# Mutating a nanobody against a cupin domain

The target is a cupin type-2 domain-containing protein from unclassified Elusimicrobiota.

Target sequence: MKQSARFGSLAKTAFRTLGTLQVGVLVDGLKGRPISVLRIKMRPRAVHAPLWHARTSEFFTVLEGDQWAKIDGRRRHFKKGDFAFLPPGSVHGFRAGKRGVEVLAVFSPPLDLEHPDIVPQKP

Starting nanobody, numbered sequentially along the chain: QVQLVESGGGLVQAGGSLRLSCAASGYISSIYFMGWYRQAPGKERELVAGIYLSSGDTYYADSVKGRFTISRDNAKNTVYLQMNSLKPEDTAVYYCAAATVLDLGGLYWGQGTQVTVSS

Folding the sequences together gives this model.
């Protein structure tokens, strides 16, 4: 049947560091939820190396700061309020601006941070 | 943190077989994916085959499907690439790589092992 509604505040997000990323889980996709929702931060000028997802689609929108992206070979700047949808197989990498960047990211099917479907592209 | 040691490269005639091995050591509990990349002279490094360690799901480049098989030995923290029906165009340095949940998108690399396929 239907899961219970869930509530929270961004101010209370617990973050874990995963390389160049700080990741806070807003909606955990475990136990059969159809999406996961993450708050992701990158430090100033940090680079997130290119990768793609084997099964998961991603939507992200910029909450603060900015980042440069290379998505399927195309370079694009994302600032507060800009968004992207990334289907499975879409190669994407990012470089945070001088003040860093924070995004809200939604994944469907959910991204499991302990067993991710991420395929690193190349260094 | 994570060390990868490849072995099994060498010279083989076209149509032959080789088996590459990659032993992982160090902080290996966080590794979620291991793969083989190759780099031929004058070309970019490319993913050839990969395996997700928890699910066992595999990926292969189109150029090697049906000829190469990636596998693992959980007890030895070792990943293998069985390469059959080798062609001269498979000639390259083959690198083992590992991805960790502690640094999403990052890779640890081995030193590489040369595979040479003569006609």
């Amino acid at each position: 049947m239907k899961q219970s509604a869930r509530f929270g505040s961004l101010a209370k997000t617990a973050f874990r560091t995963l390389g160049t990323l700080q990741v806070g889980v807003l909606v955990d996709g475990l136990k059969g939820r159809p999406i996961s929702v993450l708050r992701i931060k990158m430090r100033p000028r940090a680079v997130h190396a290119p990768l793609w997802h084997a099964r998961t689609s991603e939507f992200f929108t910029v909450l603060e700061g900015d980042q440069w992206a290379k998505i399927d070979g195309r370079r694009r700047h994302f600032k507060k309020g800009d968004f992207a949808f990334l289907p499975p197989g879409s190669v994407h990498g990012f470089r945070a601006g001088k003040r860093g960047v924070e995004v809200l990211a939604v994944f469907s099917p959910p991204l499991d941070l302990e067993h991710p479907d991420i395929v690193p592209q190349k260094p | 943190q994570v060390q990868l040691v490849e072995s099994g490269g060498g010279l083989v005639q076209a149509g032959g077989s080789l088996r590459l091995s990659c032993a992982a050591s160090g902080y290996i509990s966080s590794i979620y994916f291991m793969g083989w990349y190759r780099q031929a002279p004058g070309k970019e490094r490319e993913l050839v085959a990969g395996i997700y360690l928890s699910s066992g799901d595999t990926y292969y480049a189109d150029s090697v499907k049906g000829r190469f098989t990636i596998s693992r030995d959980n007890a030895k923290n070792t990943v293998y690439l069985q390469m059959n029906s080798l062609k001269p165009e498979d000639t390259a340095v083959y690198y083992c790589a590992a991805a960790t949940v502690l640094d999403l998108g990052g890779l640890y690399w081995g030193q590489g092992t040369q595979v040479t396929v003569s006609s």

All structures and binding changes here come from prediction, not measurement.

## Trial 1: Tyr52→Arg + Tyr59→Trp

Is this pair of CDR2 mutations beneficial, detrimental or neutral?

Result: Strongly beneficial, by prediction. The starting design has no reliable pose, but this one does. Arg52 hydrogen-bonds to the backbone of target His115, despite the like charge of target Arg55 nearby, and Trp59 lies against target Trp52, Ala54 and Val119. Neither mutation can be credited alone. The variant becomes the parent sequence, which later trials build on until one improves on it.

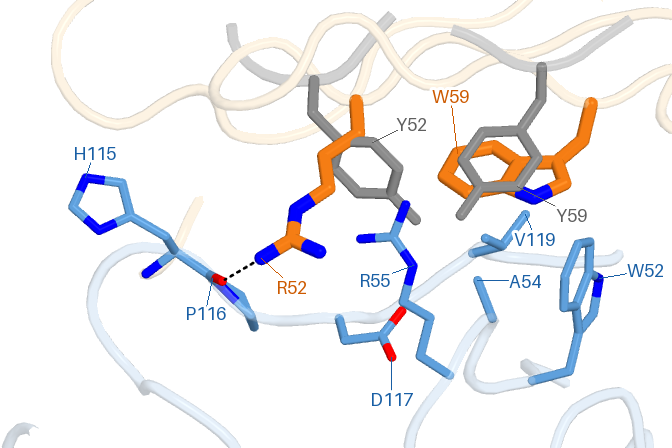
Tyr52→Arg + Tyr59→Trp near target Trp52, Arg55 and His115, with old side chains gray, new ones orange and target residues blue. Only one of the repeated predictions is pictured each time, with dashes for its possible hydrogen bonds; the text follows the consensus of the predictions, so the two can differ.

## Trial 2: Tyr32→Leu + Phe33→Leu

What happens to binding with two leucines in CDR1?

Result: It likely drops sharply. In the parent sequence, Tyr32 rests on target Pro116 and Ile118, and Phe33 on target Val119 and Pro120. The variant cannot be placed confidently, perhaps because aromatic rings cover prolines better than leucines do.

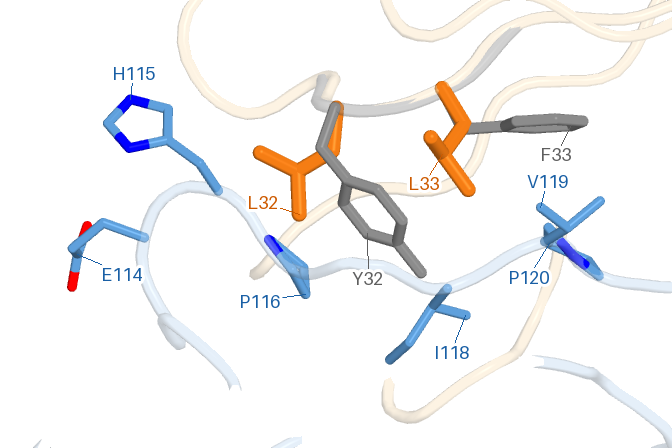
Tyr32→Leu + Phe33→Leu, overlaid on the earlier pose, beside target Pro116, Ile118, Val119 and Pro120.

## Trial 3: Leu104→Tyr

Is this CDR3 mutation a gain-of-affinity substitution?

Result: No, predicted affinity falls greatly. Leu104 nestles against target Leu18, Pro116 and Ile118, whereas tyrosine leaves no dependable pose. Its larger, hydroxyl-tipped ring probably fits this nonpolar cluster poorly.

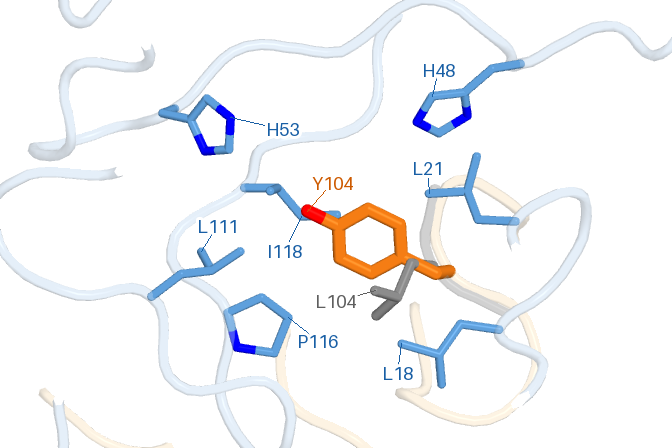
Leu104→Tyr near target Leu18, Pro116 and Ile118.

## Trial 4: Leu102→Phe + Asp103→Ser

Do these CDR3 mutations affect how the nanobody binds?

Result: They seem to: modelled binding weakens greatly. Leu102 makes a backbone hydrogen bond with target Gly19, which Asp103 also contacts. The variant adopts a different pose without that bond, with Phe102 grazing target Leu18 and Leu113, and Ser103 against target Leu18. Either mutation could be responsible.

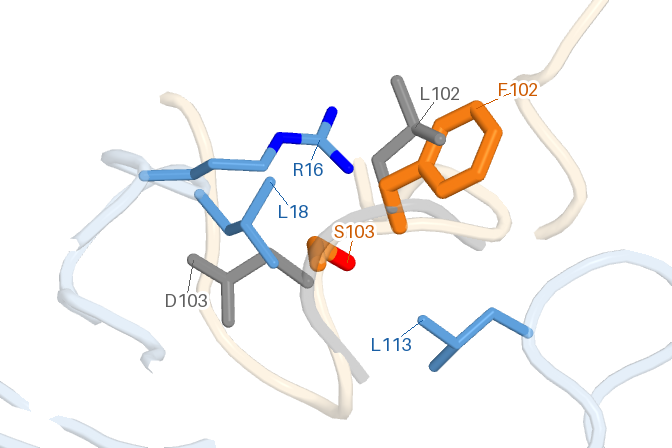
Leu102→Phe + Asp103→Ser near target Leu18 and Leu113, with the old binder overlaid on the new pose.

## Trial 5: Tyr32→Lys + Phe33→Tyr

After these CDR1 mutations, how well does the nanobody bind?

Result: Probably far less well. No credible pose remains to replace the rings' packing on target Pro116, Ile118, Val119 and Pro120. A charge at 32 or an added hydroxyl at 33 may be unwelcome on this nonpolar stretch.

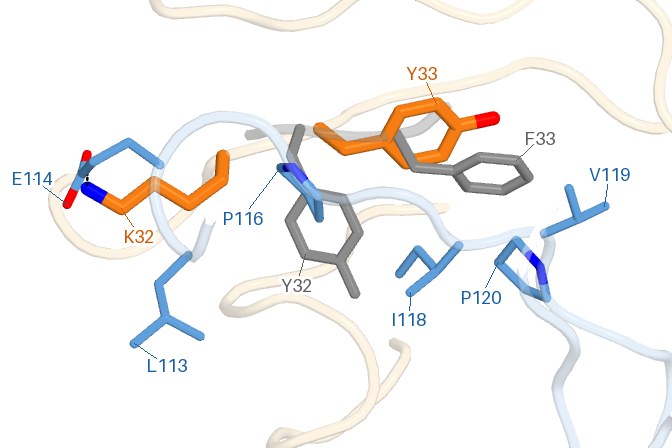
Tyr32→Lys + Phe33→Tyr beside target Pro116, Ile118, Val119 and Pro120.

## Trial 6: Val101→Thr

Which label suits this CDR3 mutation: beneficial, detrimental or neutral?

Result: Beneficial, according to the prediction. Both residues sit against target Glu114 and Pro116, so the contacts do not explain the gain. Threonine keeps valine's branched shape, and its hydroxyl may be more comfortable beside a glutamate. Thr101 joins the parent sequence.

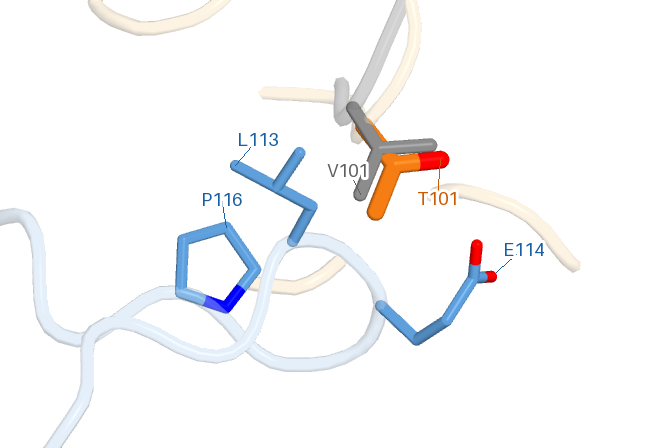
Val101→Thr next to target Glu114 and Pro116.

## Trial 7: Leu102→Ser

What happens to binding with serine at this CDR3 position?

Result: It likely stays put. In the current parent sequence, Leu102 only brushes target Thr17, Leu18 and Gly19. Ser102 makes a backbone hydrogen bond with target Gly19. The leucine side chain appears dispensable, but the mutation is not kept here.

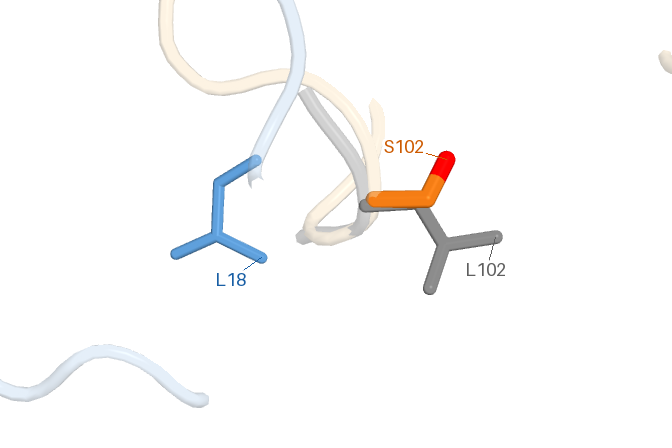
Leu102→Ser near target Leu18.

## Trial 8: Tyr32→Ser + Thr101→Asn

Does this CDR1 and CDR3 pair gain affinity?

Result: No, computed affinity is much lower. Tyr32 and Thr101 both contact target Pro116, and the variant has no reliable pose. Removing the ring at 32 and the branched shape at 101 may leave that proline poorly covered.

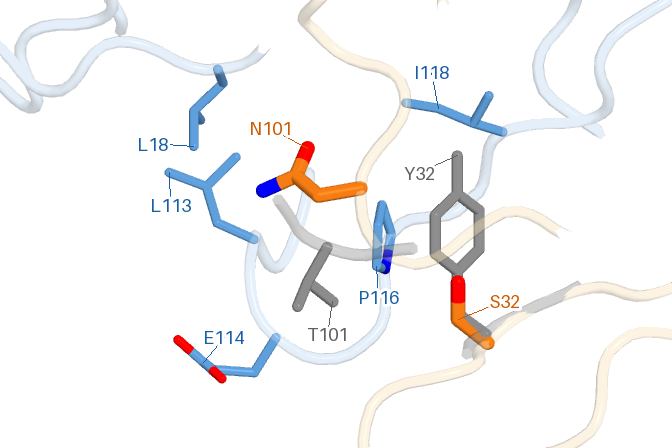
Tyr32→Ser + Thr101→Asn, overlaid on the earlier pose, near target Glu114, Pro116 and Ile118.

## Trial 9: Tyr32→Phe + Thr101→Tyr

Does a different pair at the same positions affect binding?

Result: It seems to: predicted binding is far weaker. Again the nanobody cannot be placed with confidence. Phenylalanine preserves the ring at 32, so crowding by Tyr101 against target Glu114 and Pro116 is plausible, though unproven.

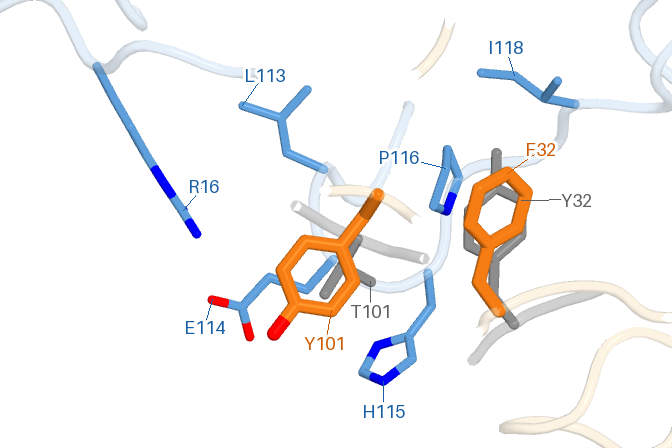
Tyr32→Phe + Thr101→Tyr near target Glu114, Pro116 and Ile118.

## Trial 10: Leu102→Ser + Asp103→Leu

With both CDR3 mutations, how well does the nanobody bind?

Result: Probably much less well. Ser102 makes its backbone bond with target Gly19, but Leu103 only skims that glycine, where Asp103 packed against it. Since Ser102 alone was neutral, the loss points to Leu103.

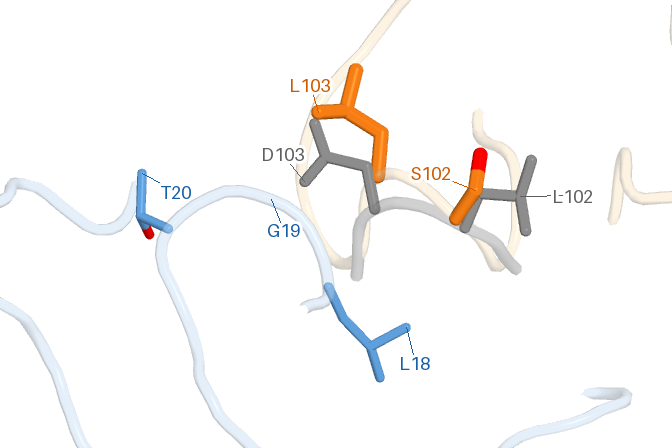
Leu102→Ser + Asp103→Leu beside target Leu18, Gly19 and Thr20.

## Trial 11: Asp103→Met

Would you call this mutation beneficial, detrimental or neutral?

Result: Detrimental, by prediction. Met103 trades aspartate's packing on target Gly19 for glancing contact with target Leu18 and Gly19. A glycine offers little surface for a long hydrophobic side chain, which may explain the loss.

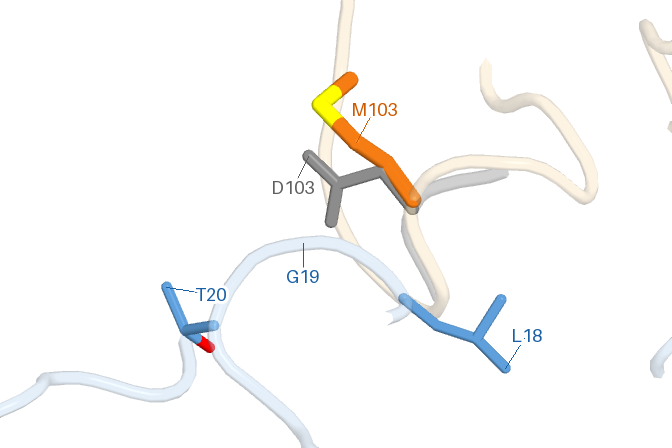
Asp103→Met beside target Leu18, Gly19 and Thr20.

## Trial 12: Thr101→Trp

What happens to binding with tryptophan at 101?

Result: It likely falls steeply. Threonine fits against target Glu114 and Pro116, while tryptophan gives no trustworthy pose. This single mutation supports the inference that the site has little room.

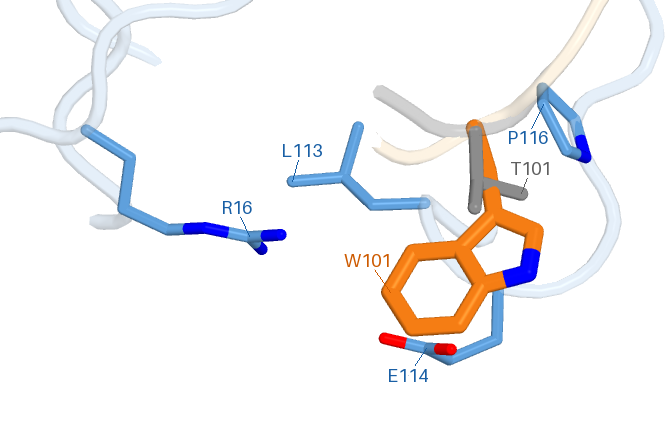
Thr101→Trp, overlaid on the earlier pose, near target Glu114 and Pro116.

## Trial 13: Trp59→Leu + Leu104→Met

Is this CDR2 and CDR3 pair a gain in affinity?

Result: No, a large loss is predicted. The pair alters two hydrophobic contacts, Trp59 on target Trp52, Ala54 and Val119, and Leu104 on target Leu18, Pro116 and Ile118. The pose becomes uncertain, suggesting that hydrophobicity without the same shape is insufficient at one or both sites.

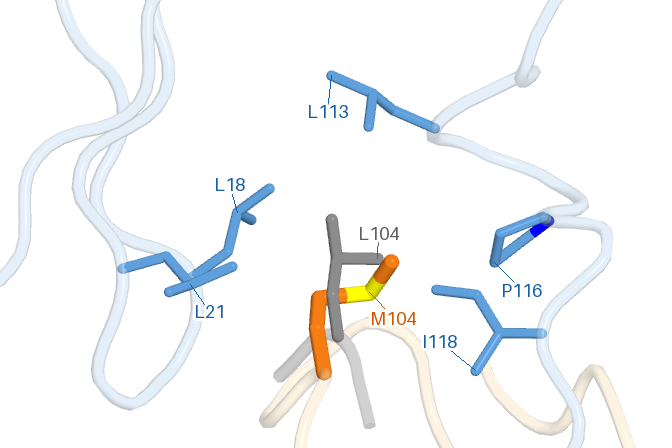
Leu104→Met near target Leu18, Pro116 and Ile118.

## Trial 14: Tyr32→Ile + Trp59→Gly

Do these CDR1 and CDR2 mutations affect binding?

Result: They appear to: modelled binding weakens severely. No convincing pose survives the removal of both rings. Glycine has no side chain to offer target Trp52, and isoleucine may cover target Pro116 and Ile118 poorly.

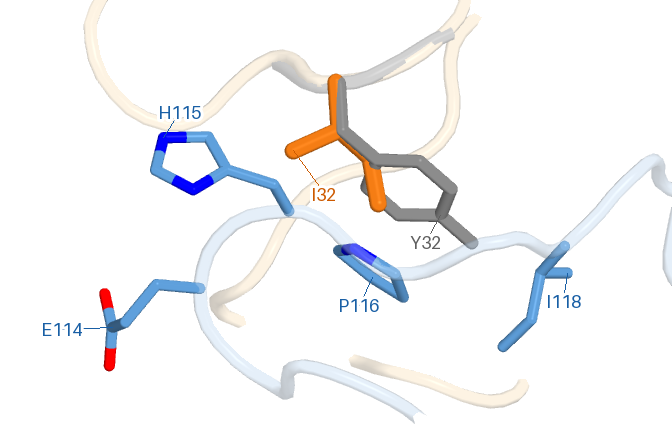
Tyr32→Ile, overlaid on the earlier pose, near target Pro116 and Ile118.

## Trial 15: Tyr32→Phe + Asp103→Thr

After this CDR1 and CDR3 pair, how well does the nanobody bind?

Result: Probably less well. Phe32 still lies on target Pro116 and Ile118, Thr103 still meets target Gly19, and Leu104 even gains contact with target Leu113. The contacts leave the decline unexplained. Because Phe32 allows a pose here, Tyr101 looks the likelier cause in trial 9.

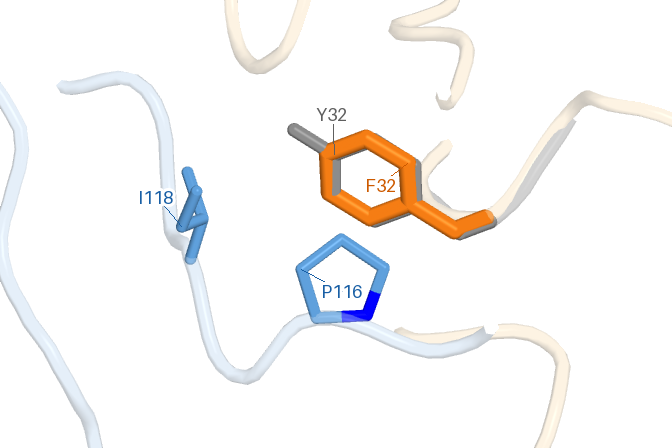
Tyr32→Phe beside target Pro116 and Ile118.

## Trial 16: Phe33→Ile + Trp59→Ile

Are isoleucines in CDR1 and CDR2 beneficial, detrimental or neutral?

Result: Strongly detrimental, in the model. Phe33 and Trp59 both contact target Val119, and without them the pose is unreliable. Branched side chains may lack the reach and flat faces of these rings.

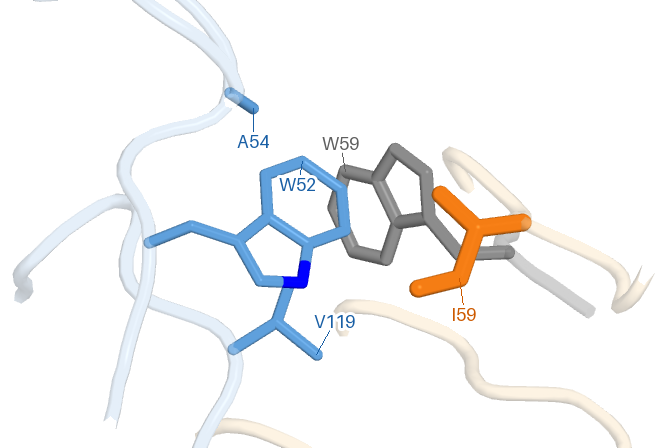
Trp59→Ile near target Trp52, Ala54 and Val119.

## Trial 17: Trp59→Tyr + Leu102→Ser

What happens to binding in this CDR2 and CDR3 variant?

Result: It likely goes up. Tyr59, the starting residue, keeps tryptophan's contacts with target Trp52, Ala54 and Val119. Ser102 forms its backbone bond with target Gly19, and Arg52 gains a hydrogen bond to the backbone of target Pro116. Ser102 alone was neutral, so the gain probably comes from Tyr59 or the combination. Tryptophan's dispensability also suggests that Arg52 drove trial 1. Both mutations enter the parent sequence.

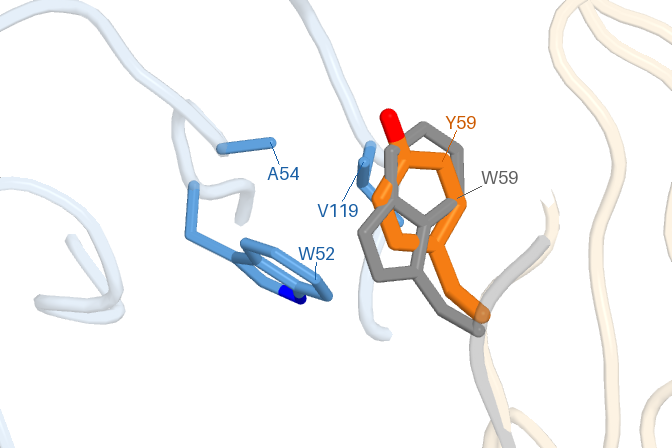
Trp59→Tyr beside target Trp52, Ala54 and Val119.

## Trial 18: Tyr32→Phe + Tyr59→Ile

Does this CDR1 and CDR2 pair raise affinity?

Result: No, expected affinity drops greatly. Phe32 keeps its contacts, but Ile59 touches only target Trp52, losing Ala54 and Val119. Framework Leu47 loses its backbone bond and packing with target Gln121, and Leu104 leaves target Pro116. Losing the ring at 59 may loosen the wider interface, though Phe32 could contribute.

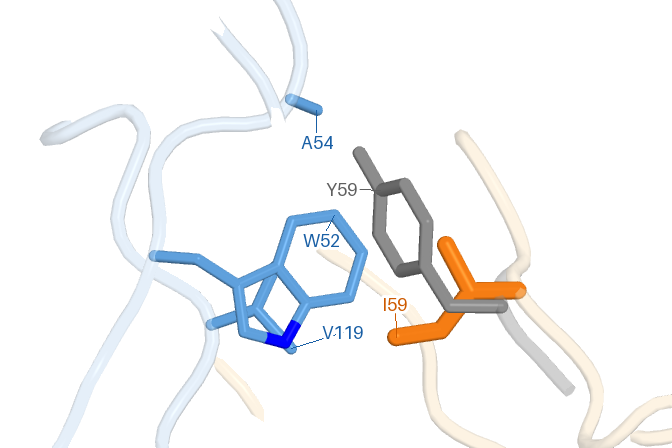
Tyr59→Ile beside target Trp52, Ala54 and Val119.

## The final design

The best design comes from trial 17. It carries Tyr52→Arg + Val101→Thr + Leu102→Ser, has a confident pose and is predicted to bind far better than the start.

Final sequence: QVQLVESGGGLVQAGGSLRLSCAASGYISSIYFMGWYRQAPGKERELVAGIRLSSGDTYYADSVKGRFTISRDNAKNTVYLQMNSLKPEDTAVYYCAAATTSDLGGLYWGQGTQVTVSS

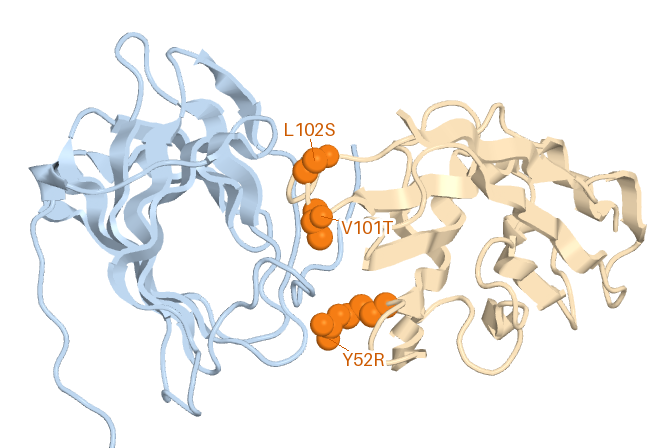
The final complex, with the target pale blue, the binder pale orange and side chains that differ from the start as orange spheres.

## What this target wants

The predictions favor a binder that follows the target's proline-rich loop from Glu114 to Pro123. They favor aromatic rings at binder positions 32, 33 and 59: tyrosine on target Pro116 and Ile118, phenylalanine on target Val119 and Pro120, and tyrosine on target Trp52, Ala54 and Val119. Those three were only tested in pairs. Binder Arg52 supplies hydrogen bonds to the backbone of target His115 and Pro116.

In CDR3, they favor compact threonine at 101, serine or leucine at 102 near target Gly19, aspartate at 103, and leucine at 104 against target Leu18, Pro116 and Ile118.

The untested framework holds the target's tail. Binder Tyr37 and Leu47 hydrogen-bond to the backbone of target Pro120 and Gln121 respectively, binder Glu44 forms a salt bridge with target Lys122, and binder Arg45 and Trp109 pack against target Pro123.

The predictions argue against giving up the three rings, placing bulky aromatics at 101 or 104, and putting larger hydrophobic side chains at 103.